Interviewer: The target is a rhodanese domain-containing protein from unclassified Bacteroidota: MIYDKIITPLQLKKKIANEDELFIIDTRENTSFLKPIDSAIRLPASKIMEKLDTLPKEKPIILYCSHGVDSFFLMNILITEYGYTDVYSLKSGLEGWHKFIEKGAQ

The starting antibody Fv, numbered sequentially along each chain, is: VH: QVQLVQSGAEVKKPGASVKVSCKASGYTFTKYLIHWVRQAPGQGLEWMGWIYPRSSFTNFAQIFQGRVTLTRDTSISTAYMDLNRLKSDDTAVYYCARNYFNFGENRKFHMDVWGAGTTVTVSS VL: DIQMTQSPSSLSASVGDRVTITCQASQDIYKYLNWYQQQPGKAPKLLIYDASTLETGVPSRFSGSGSGTDFTFTISSLQPEDIGTYYCQQGYLTYTFGGGTKLEIK

This is the structural model for those sequences.
């Protein structure tokens, strides 16, 4: 199910810990407000469709944006139109991730 | 100039299905989501789901999953809503509405142009 | 699905009055909140999107504010043509309308 591919910050933390070659993509058009997730590759949502050939086909892909809306739509296009099967969208985006990390640091 | 023209009124019996069409004109059909929203007599607006015409990707309100199918034909800029296993409480006006979608800045998550509605009456 | 609680369900006011309608979301929807007007026998019309942005051609007496879970819609000076039912609508990932506010002129 497509909703099974929306993952929480906790699920992402577990994937980072357990998967050797996780491909994390920051799809934000403007990144000046929040620090990206460590090891994320920046590929803006407006440009990702032009650069599909650069996306790994054999690795889990994690898409995120600020709030999880763009990355949700991108995930669905990749699955439904381009046949990707191991692609995920981060729930609540980068804002949700930072709130999760902040709770863990306290 | 931007228009969403819906198919005509339907009268159905319980257990039947209905297919409502929504023909778009005056804009690039694949750049906008098409929502389906219904309104029972004397009731509020109820979101049913949307379709992204570029890819056919859909999303539905939980209560409609399994009963509603959203499709489109991009060659004639037309979206369709099929509702099956009709019950008397499915009697409503069914609207289509467009929602601009583009990746990146200037997120638009609102329905700016609406069809005039299609009345579906389900009675024995 | 995200529930939207809209208050009041109906109200009656005089021409020139300030009218306030509120909506509360069951979870954080950031600014993904819109306001619609529906006049009797007509399709809904968009008034405000992204919580506070006025749609083109909408009179400036209409305004909106809020973010997160609590949102407010205001008519600064009620006019006779403002009669109808007003709906808030969240559009974060799925879409949910509030129950509506029927506005009548005394």
């Amino acid at each position: 199910m497509i909703y099974d591919k929306i993952i929480t910050p906790l699920q992402l933390k577990k994937k980072i810990a357990n998967e050797d070659e996780l491909f994390i993509i920051d799809t934000r058009e403007n990144t000046s407000f929040l620090k990206p997730i460590d090891s994320a590759i920046r590929l803006p949502a407006s440009k990702i469709m032009e650069k599909l050939d650069t996306l790994p086909k054999e690795k889990p892909i994690i898409l995120y944006c600020s709030h999880g809306v763009d990355s949700f739509f991108l995930m669905n296009i990749l699955i439904t139109e381009y046949g990707y099967t191991d692609v995920y969208s981060l729930k609540s985006g980068l804002e949700g991730w930072h709130k999760f990390i902040e709770k863990g640091a306290q | 100039q931007v228009q969403l023209v819906q198919s005509g009124a339907e009268v159905k019996k319980p257990g039947a299905s209905v297919k409502v069409s929504c023909k778009a004109s005056g804009y690039t059909f694949t750049k906008y989501l098409i929502h389906w929203v219904r309104q029972a007599p004397g009731q509020g607006l109820e979101w049913m789901g949307w379709i992204y015409p570029r890819s056919s990707f859909t999303n539905f309100a939980q209560i409609f999953q399994g009963r509603v199918t959203l499709t489109r034909d991009t060659s004639i800029s037309t979206a369709y809503m099929d509702l099956n296993r009709l019950k008397s409480d499915d009697t409503a006006v069914y609207y289509c509405a467009r929602n601009y979608f583009n990746f990146g800045e200037n997120r638009k998550f609102h329905m700016d142009v609406w069809g005039a509605g299609t009345t579906v009456t389900v009675s024995s | 699905d995200i529930q939207m609680t809209q208050s009041p369900s109906s109200l009656s006011a005089s021409v020139g009055d300030r009218v306030t309608i509120t909506c509360q979301a069951s979870q954080d929807i950031y600014k993904y909140l819109n306001w619609y007007q529906q006049q009797p026998g007509k399709a809904p019309k968009l008034l405000i999107y992204d919580a506070s942005t006025l749609e083109t051609g909408v009179p400036s007496r209409f305004s909106g504010s809020g973010s997160g879970t609590d949102f407010t819609f205001t008519i600064s000076s009620l006019q006779p043509e403002d009669i109808g039912t007003y709906y808030c609508q969240q559009g974060y990932l799925t879409y949910t309308f509030g129950g509506g506010t029927k506005l009548e002129i005394k």

Designer: Every structure and binding effect here comes from computation, not experiment.

Interviewer: The first candidate combines light-chain Y30→L and Y32→R. Y30 rests against target H67 and E95, while Y32 hydrogen-bonds to H67 and touches V69. Does predicted binding exceed, retain or fall short of the starting level?

Designer: It falls short. Neither replacement keeps a lasting contact, suggesting that this patch suits aromatic rings, though I can't separate the two effects.

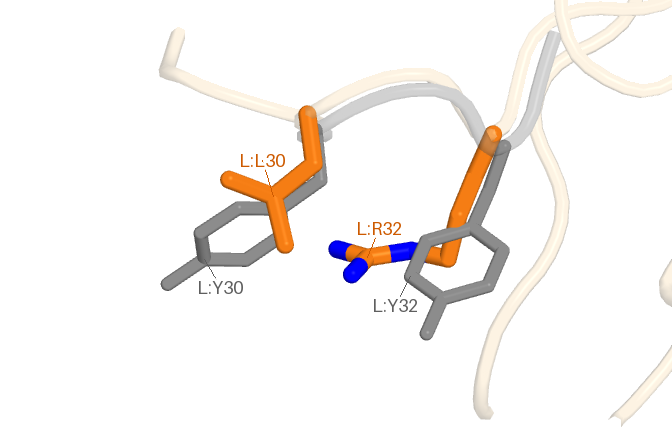
Light-chain Y30→L and Y32→R, with old side chains gray and new ones orange; target residues, blue in close-ups, are too distant to appear. The close-ups each come from a single predicted structure, whose polar contacts are dashed; the text follows the consensus of the predictions, so the two can differ.

Interviewer: Heavy-chain H110 makes no consistent target contact. Is H110→Y expected to enhance or reduce affinity?

Designer: Neither. The tyrosine also stays clear of the target, which probably explains it, although light-chain T94 now meets target Y3.

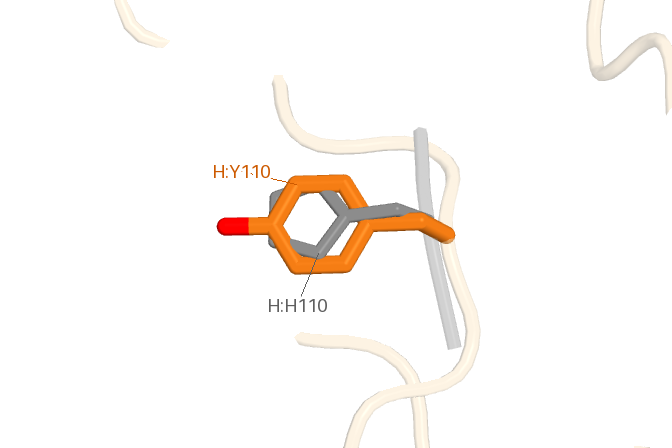
Heavy-chain H110→Y, with no target residue near enough to draw.

Interviewer: Heavy-chain F109 lies against target V69. Could F109→Y tighten the hold?

Designer: No, the modelled hold stays similar. The ring still meets V69, and the added hydroxyl finds no partner in this design.

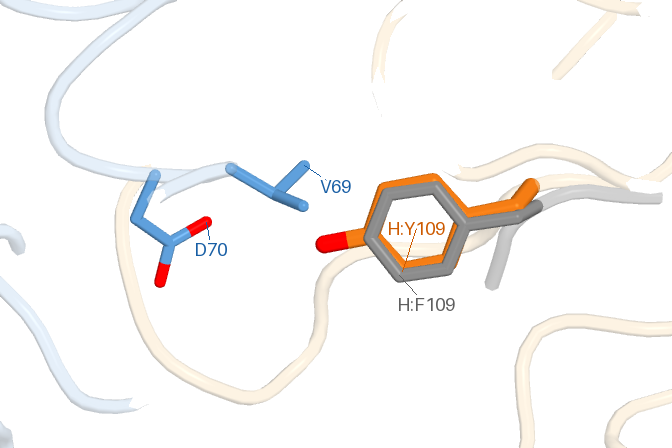
Heavy-chain F109→Y beside target V69 and D70.

Interviewer: Heavy-chain Y52 leans on target I77. Is Y52→E deleterious?

Designer: Yes, predicted binding drops, and the antibody's placement becomes uncertain. A carboxylate is probably a poor neighbour for hydrophobic isoleucine.

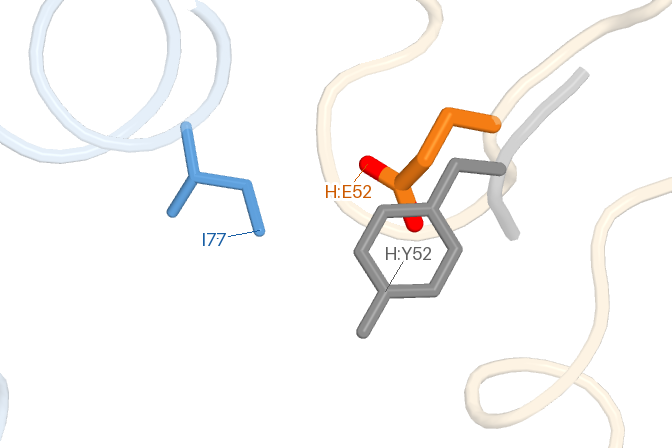
Heavy-chain Y52→E beside target I77.

Interviewer: Light-chain Y30 contacts target H67 and E95; light-chain Y92 touches H67 and V69 and hydrogen-bonds to the H67 backbone. Before I order Y30→E with Y92→D, do they hurt binding?

Designer: Yes, predicted binding suffers badly, and no reliable pose emerges. Losing both rings while bringing negative charge near target E95 could explain it.

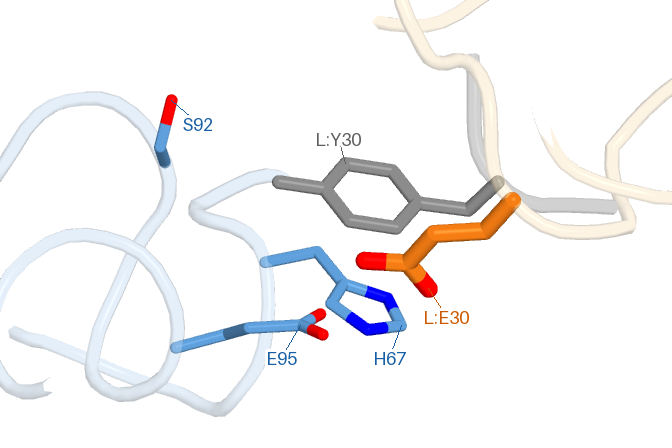
Light-chain Y30→E, overlaid on the earlier pose, with target H67, S92 and E95.

Interviewer: Heavy-chain F103 nestles among target A45, D70, F73, L74 and I77. How does F103→L compare with the best design so far?

Designer: It retains the predicted binding. Leucine touches target M49 and L74 instead, so hydrophobic bulk may matter more here than aromaticity. We keep phenylalanine.

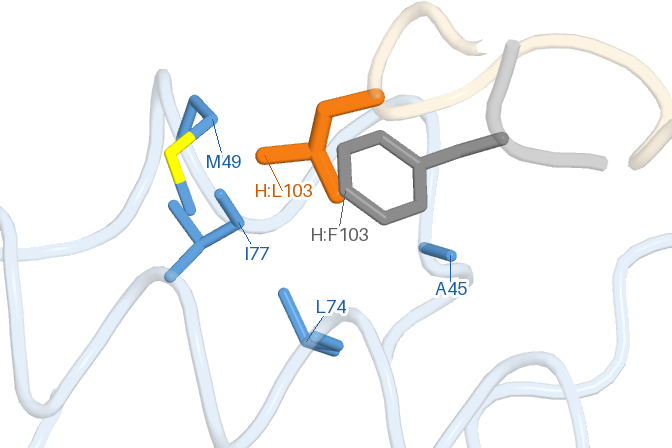
Heavy-chain F103→L with target A45, M49, L74 and I77.

Interviewer: Take light-chain Y30→A alone, replacing the ring against target H67 and E95. Enhancing or reducing?

Designer: It's expected to be strongly reducing, with no dependable pose. A methyl group presumably cannot cover the surface that tyrosine does.

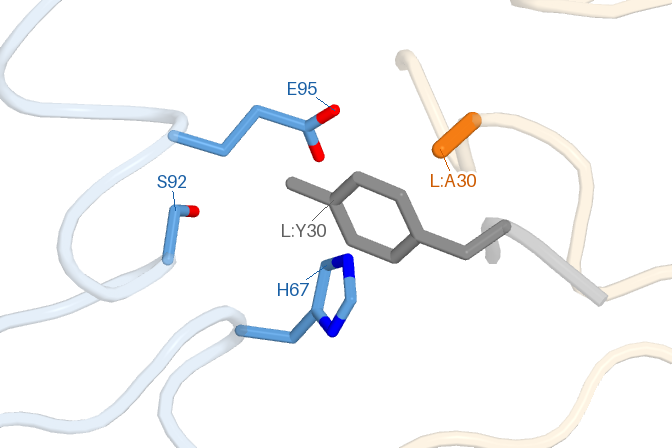
Light-chain Y30→A near target H67, S92 and E95.

Interviewer: Heavy-chain E105, in CDR-H3, only grazes target E29. Could E105→P give a tighter hold?

Designer: Yes, the modelled hold is tighter, and this becomes the best design so far. Proline has no lasting contact itself, but heavy-chain F103 gains target E29 and M49, while light-chain Y32 loses its packing against H67. Proline may stiffen the loop, or simply remove repulsion between the glutamates.

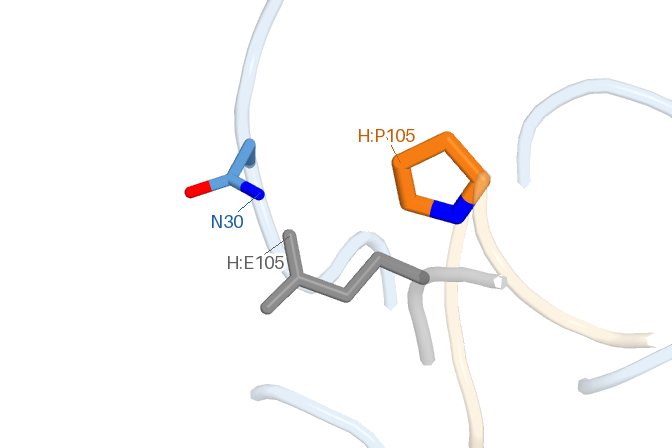
Heavy-chain E105→P near target N30.

Interviewer: In that design, light-chain Y30 still rests on target H67. Is Y30→S deleterious?

Designer: Yes, severely so in the prediction, and the pose is again uncertain. Serine offers a hydroxyl without the ring, so the missing bulk is the likely problem.

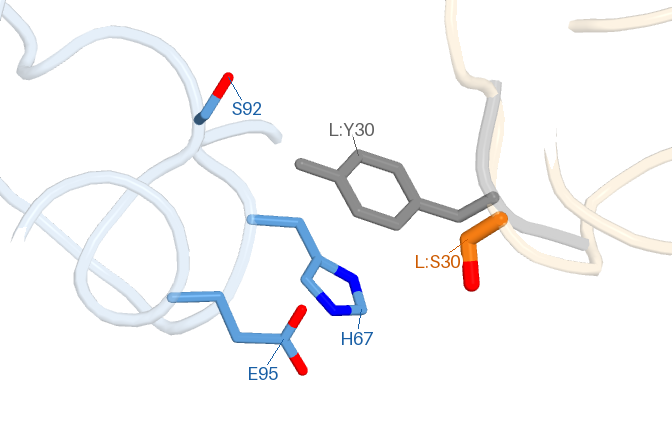
Light-chain Y30→S, overlaid on the earlier pose, with target H67, S92 and E95.

Interviewer: Heavy-chain Y52 now just brushes target M49 and F73, while light-chain Y92 keeps its H67 backbone bond and its contacts with H67 and V69. Would ordering Y52→M with Y92→F cost any binding?

Designer: No, the pair is predicted to be essentially neutral, and isn't kept. Methionine meets target N76; phenylalanine holds H67 and V69 without the hydrogen bond. The pose shifts, with heavy-chain CDR-H2 gaining contacts and CDR-H3 losing some, so compensation may hide individual costs.

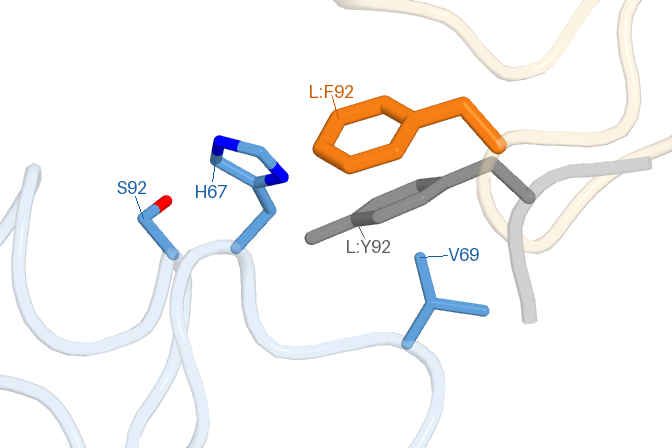
Light-chain Y92→F with target H67, V69 and S92.

Interviewer: And heavy-chain Y52→R, at that same position skimming target M49 and F73? Does it match the best design so far?

Designer: Its predicted binding falls short. Arginine reaches target I77 and forms a salt bridge with E81, but heavy-chain F103 and G104 lose their contacts with target D70. Given the glutamate result, either charge seems unwelcome here.

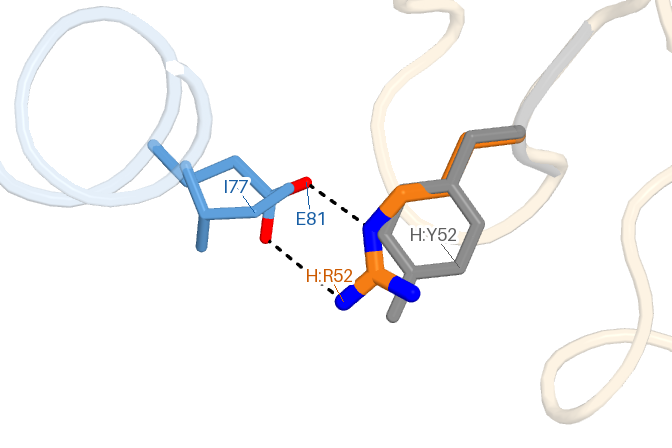
Heavy-chain Y52→R with target I77 and E81.

Interviewer: Heavy-chain F109 still touches target V69. With heavy-chain P105 present, is F109→Y enhancing or reducing?

Designer: It's expected to be enhancing, and we carry it forward. Tyrosine keeps V69 and now hydrogen-bonds to target D70, although heavy-chain G104 loses its backbone bond there. Heavy-chain W50, F57 and N59 also gain target M1. The same substitution was neutral earlier, so proline may help position the hydroxyl.

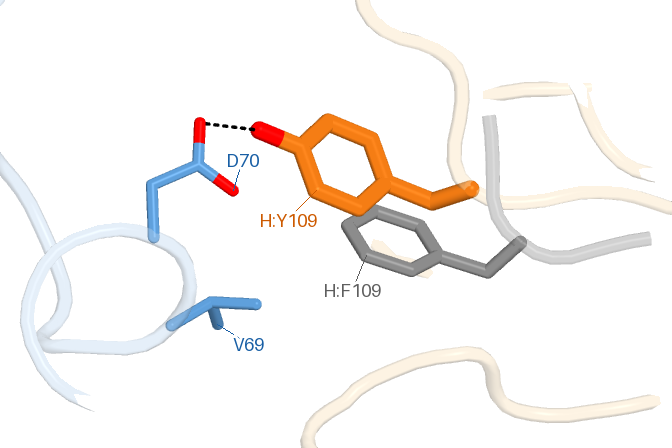
Heavy-chain F109→Y beside target V69 and D70.

Interviewer: Heavy-chain R107 forms a salt bridge with target D70, and light-chain L93 touches V69. Could R107→K with L93→R tighten the hold?

Designer: No, the predicted hold is looser. Lysine preserves the bridge, arginine meets target F72 instead of V69, and the heavy-chain contacts with target M1 disappear. Charge in that hydrophobic patch may be the trouble, but neither substitution is isolated.

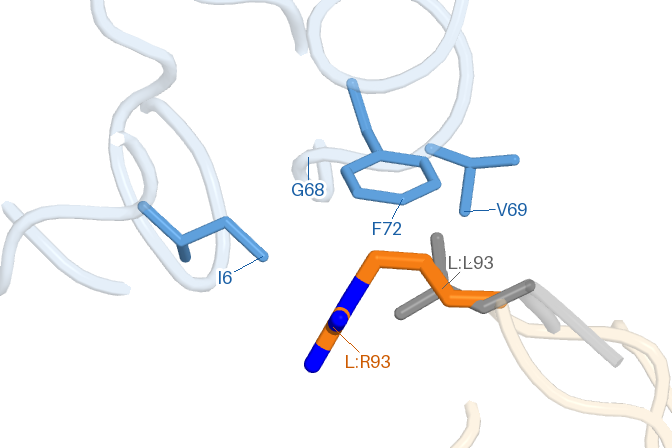
Light-chain L93→R with target I6, G68, V69 and F72.

Interviewer: Heavy-chain F101 sits against target F73. Is F101→V deleterious?

Designer: Yes, predicted binding weakens. Valine still reaches F73 but probably covers less of it, and heavy-chain contacts with target M1 and E81 are lost.

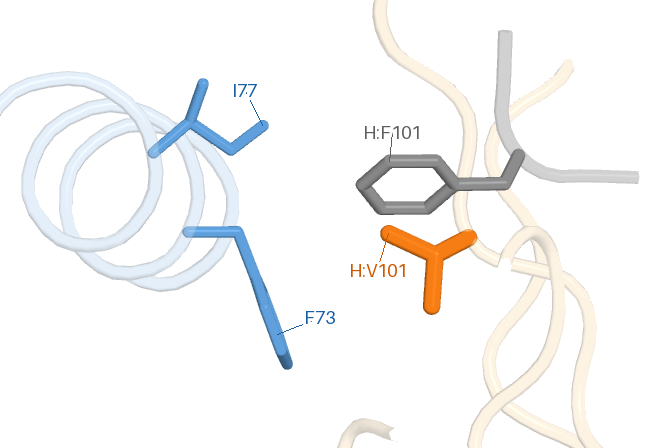
Heavy-chain F101→V with target F73 and I77.

Interviewer: Before I order heavy-chain F101→D, replacing that same partner of target F73, does it hurt?

Designer: Yes, predicted binding suffers greatly. Aspartate loses the contact, despite a new hydrogen bond from heavy-chain R54 to target Y82. This site seems to want both size and hydrophobicity.

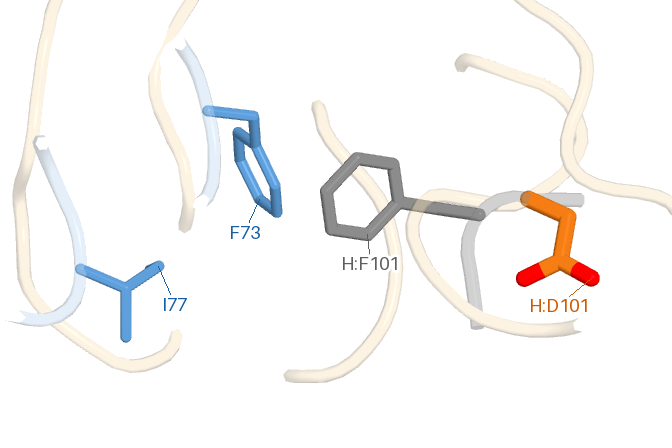
Heavy-chain F101→D with target F73 and I77.

Interviewer: Heavy-chain G104 lightly touches target E29 and S46. Where does G104→R stand against the best design so far?

Designer: Far short in predicted binding. Arginine only skims S46, forms no bridge to E29, and the heavy-chain contacts with target M1 go. The loop may need glycine's small size or backbone freedom; the contacts alone don't explain so large a drop.

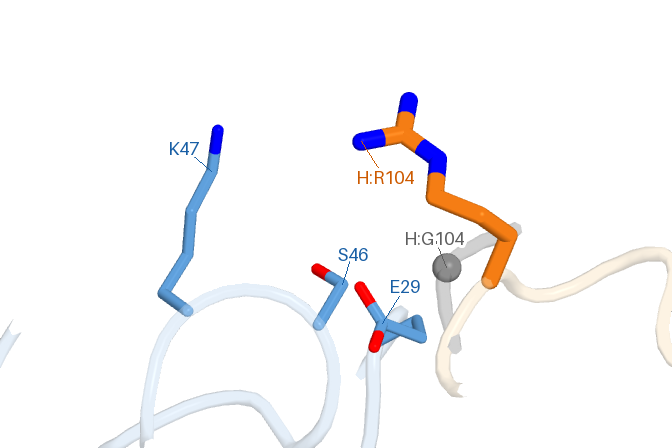
Heavy-chain G104→R near target E29, S46 and K47.

Interviewer: Light-chain G91 has no regular target contact, and light-chain L93 lies against target V69. Are G91→A and L93→I together enhancing or reducing?

Designer: They're expected to be enhancing, and both are kept. Isoleucine touches target F72 as well as V69, while alanine stays off the target. Better hydrophobic fit or a steadier CDR-L3 could be responsible; neither substitution gets sole credit.

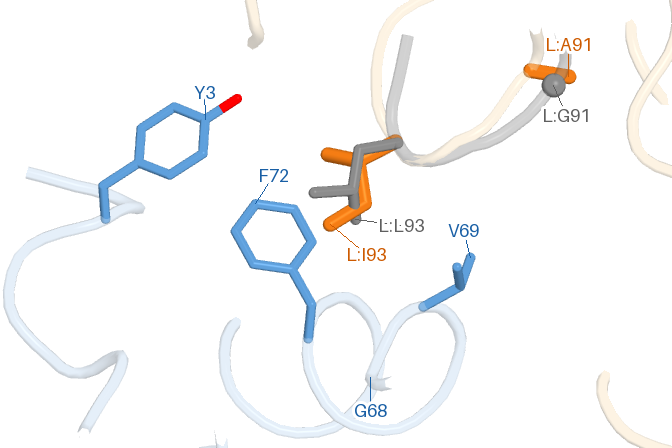
Light-chain G91→A and L93→I with target Y3, G68, V69 and F72.

Interviewer: Light-chain Y92 still bonds to the target H67 backbone and covers H67 and V69. Could Y92→S tighten the hold?

Designer: No, the modelled hold is much looser. Serine merely brushes target V69 and F73, and light-chain Y32 loses its hydrogen bond to H67. Since phenylalanine was tolerated in a pair, the ring probably matters most.

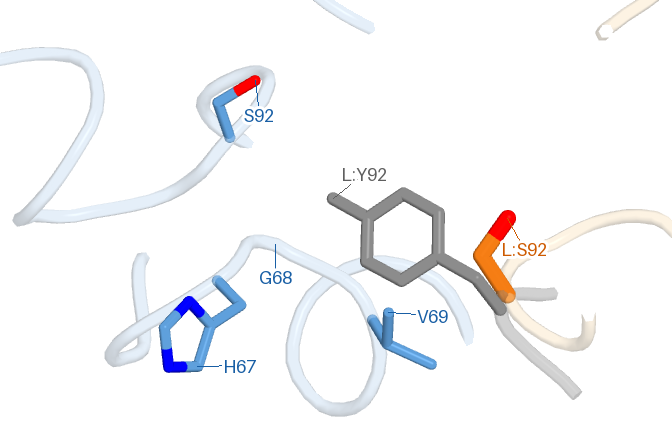
Light-chain Y92→S with target H67, G68, V69 and S92.

Interviewer: Which design comes out best overall?

Designer: The one carrying heavy-chain E105→P and F109→Y with light-chain G91→A and L93→I. It has a confidently modelled interface and far better predicted binding than the start.

Its sequence is: VH: QVQLVQSGAEVKKPGASVKVSCKASGYTFTKYLIHWVRQAPGQGLEWMGWIYPRSSFTNFAQIFQGRVTLTRDTSISTAYMDLNRLKSDDTAVYYCARNYFNFGPNRKYHMDVWGAGTTVTVSS VL: DIQMTQSPSSLSASVGDRVTITCQASQDIYKYLNWYQQQPGKAPKLLIYDASTLETGVPSRFSGSGSGTDFTFTISSLQPEDIGTYYCQQAYITYTFGGGTKLEIK

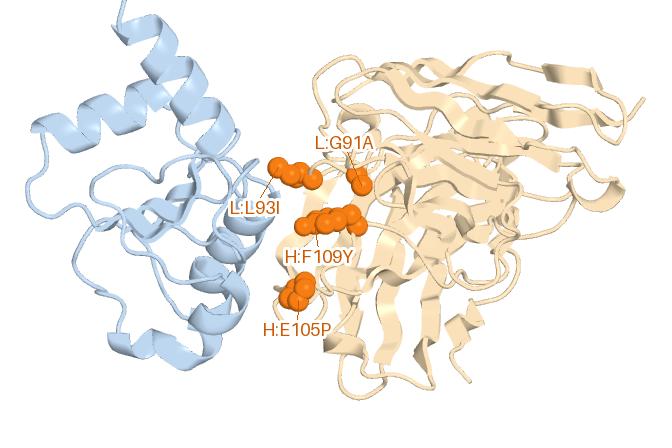
The final complex, with the target pale blue, the binder pale orange and the substituted side chains as orange spheres.

Interviewer: What does this target want from a binder?

Designer: The predictions favor hydrophobic cover over the target helix bearing V69, F72, F73, L74 and I77. That means a large nonpolar residue at heavy-chain 101, phenylalanine or leucine at heavy-chain 103, and an uncharged residue at heavy-chain 52. Around target H67 and V69, they favor aromatic rings at light-chain 30, 92 and probably 32, with light-chain I93 alongside A91.

Target D70 is met by heavy-chain R107 and Y109, and target E81 by heavy-chain R54. In CDR-H3, the predictions favor keeping heavy-chain G104 and adding P105, after which the Y109 hydroxyl becomes useful. They disfavor shrinking light-chain Y30, light-chain Y92 or heavy-chain F101, and putting charge against the hydrophobic surface, even where a salt bridge can form.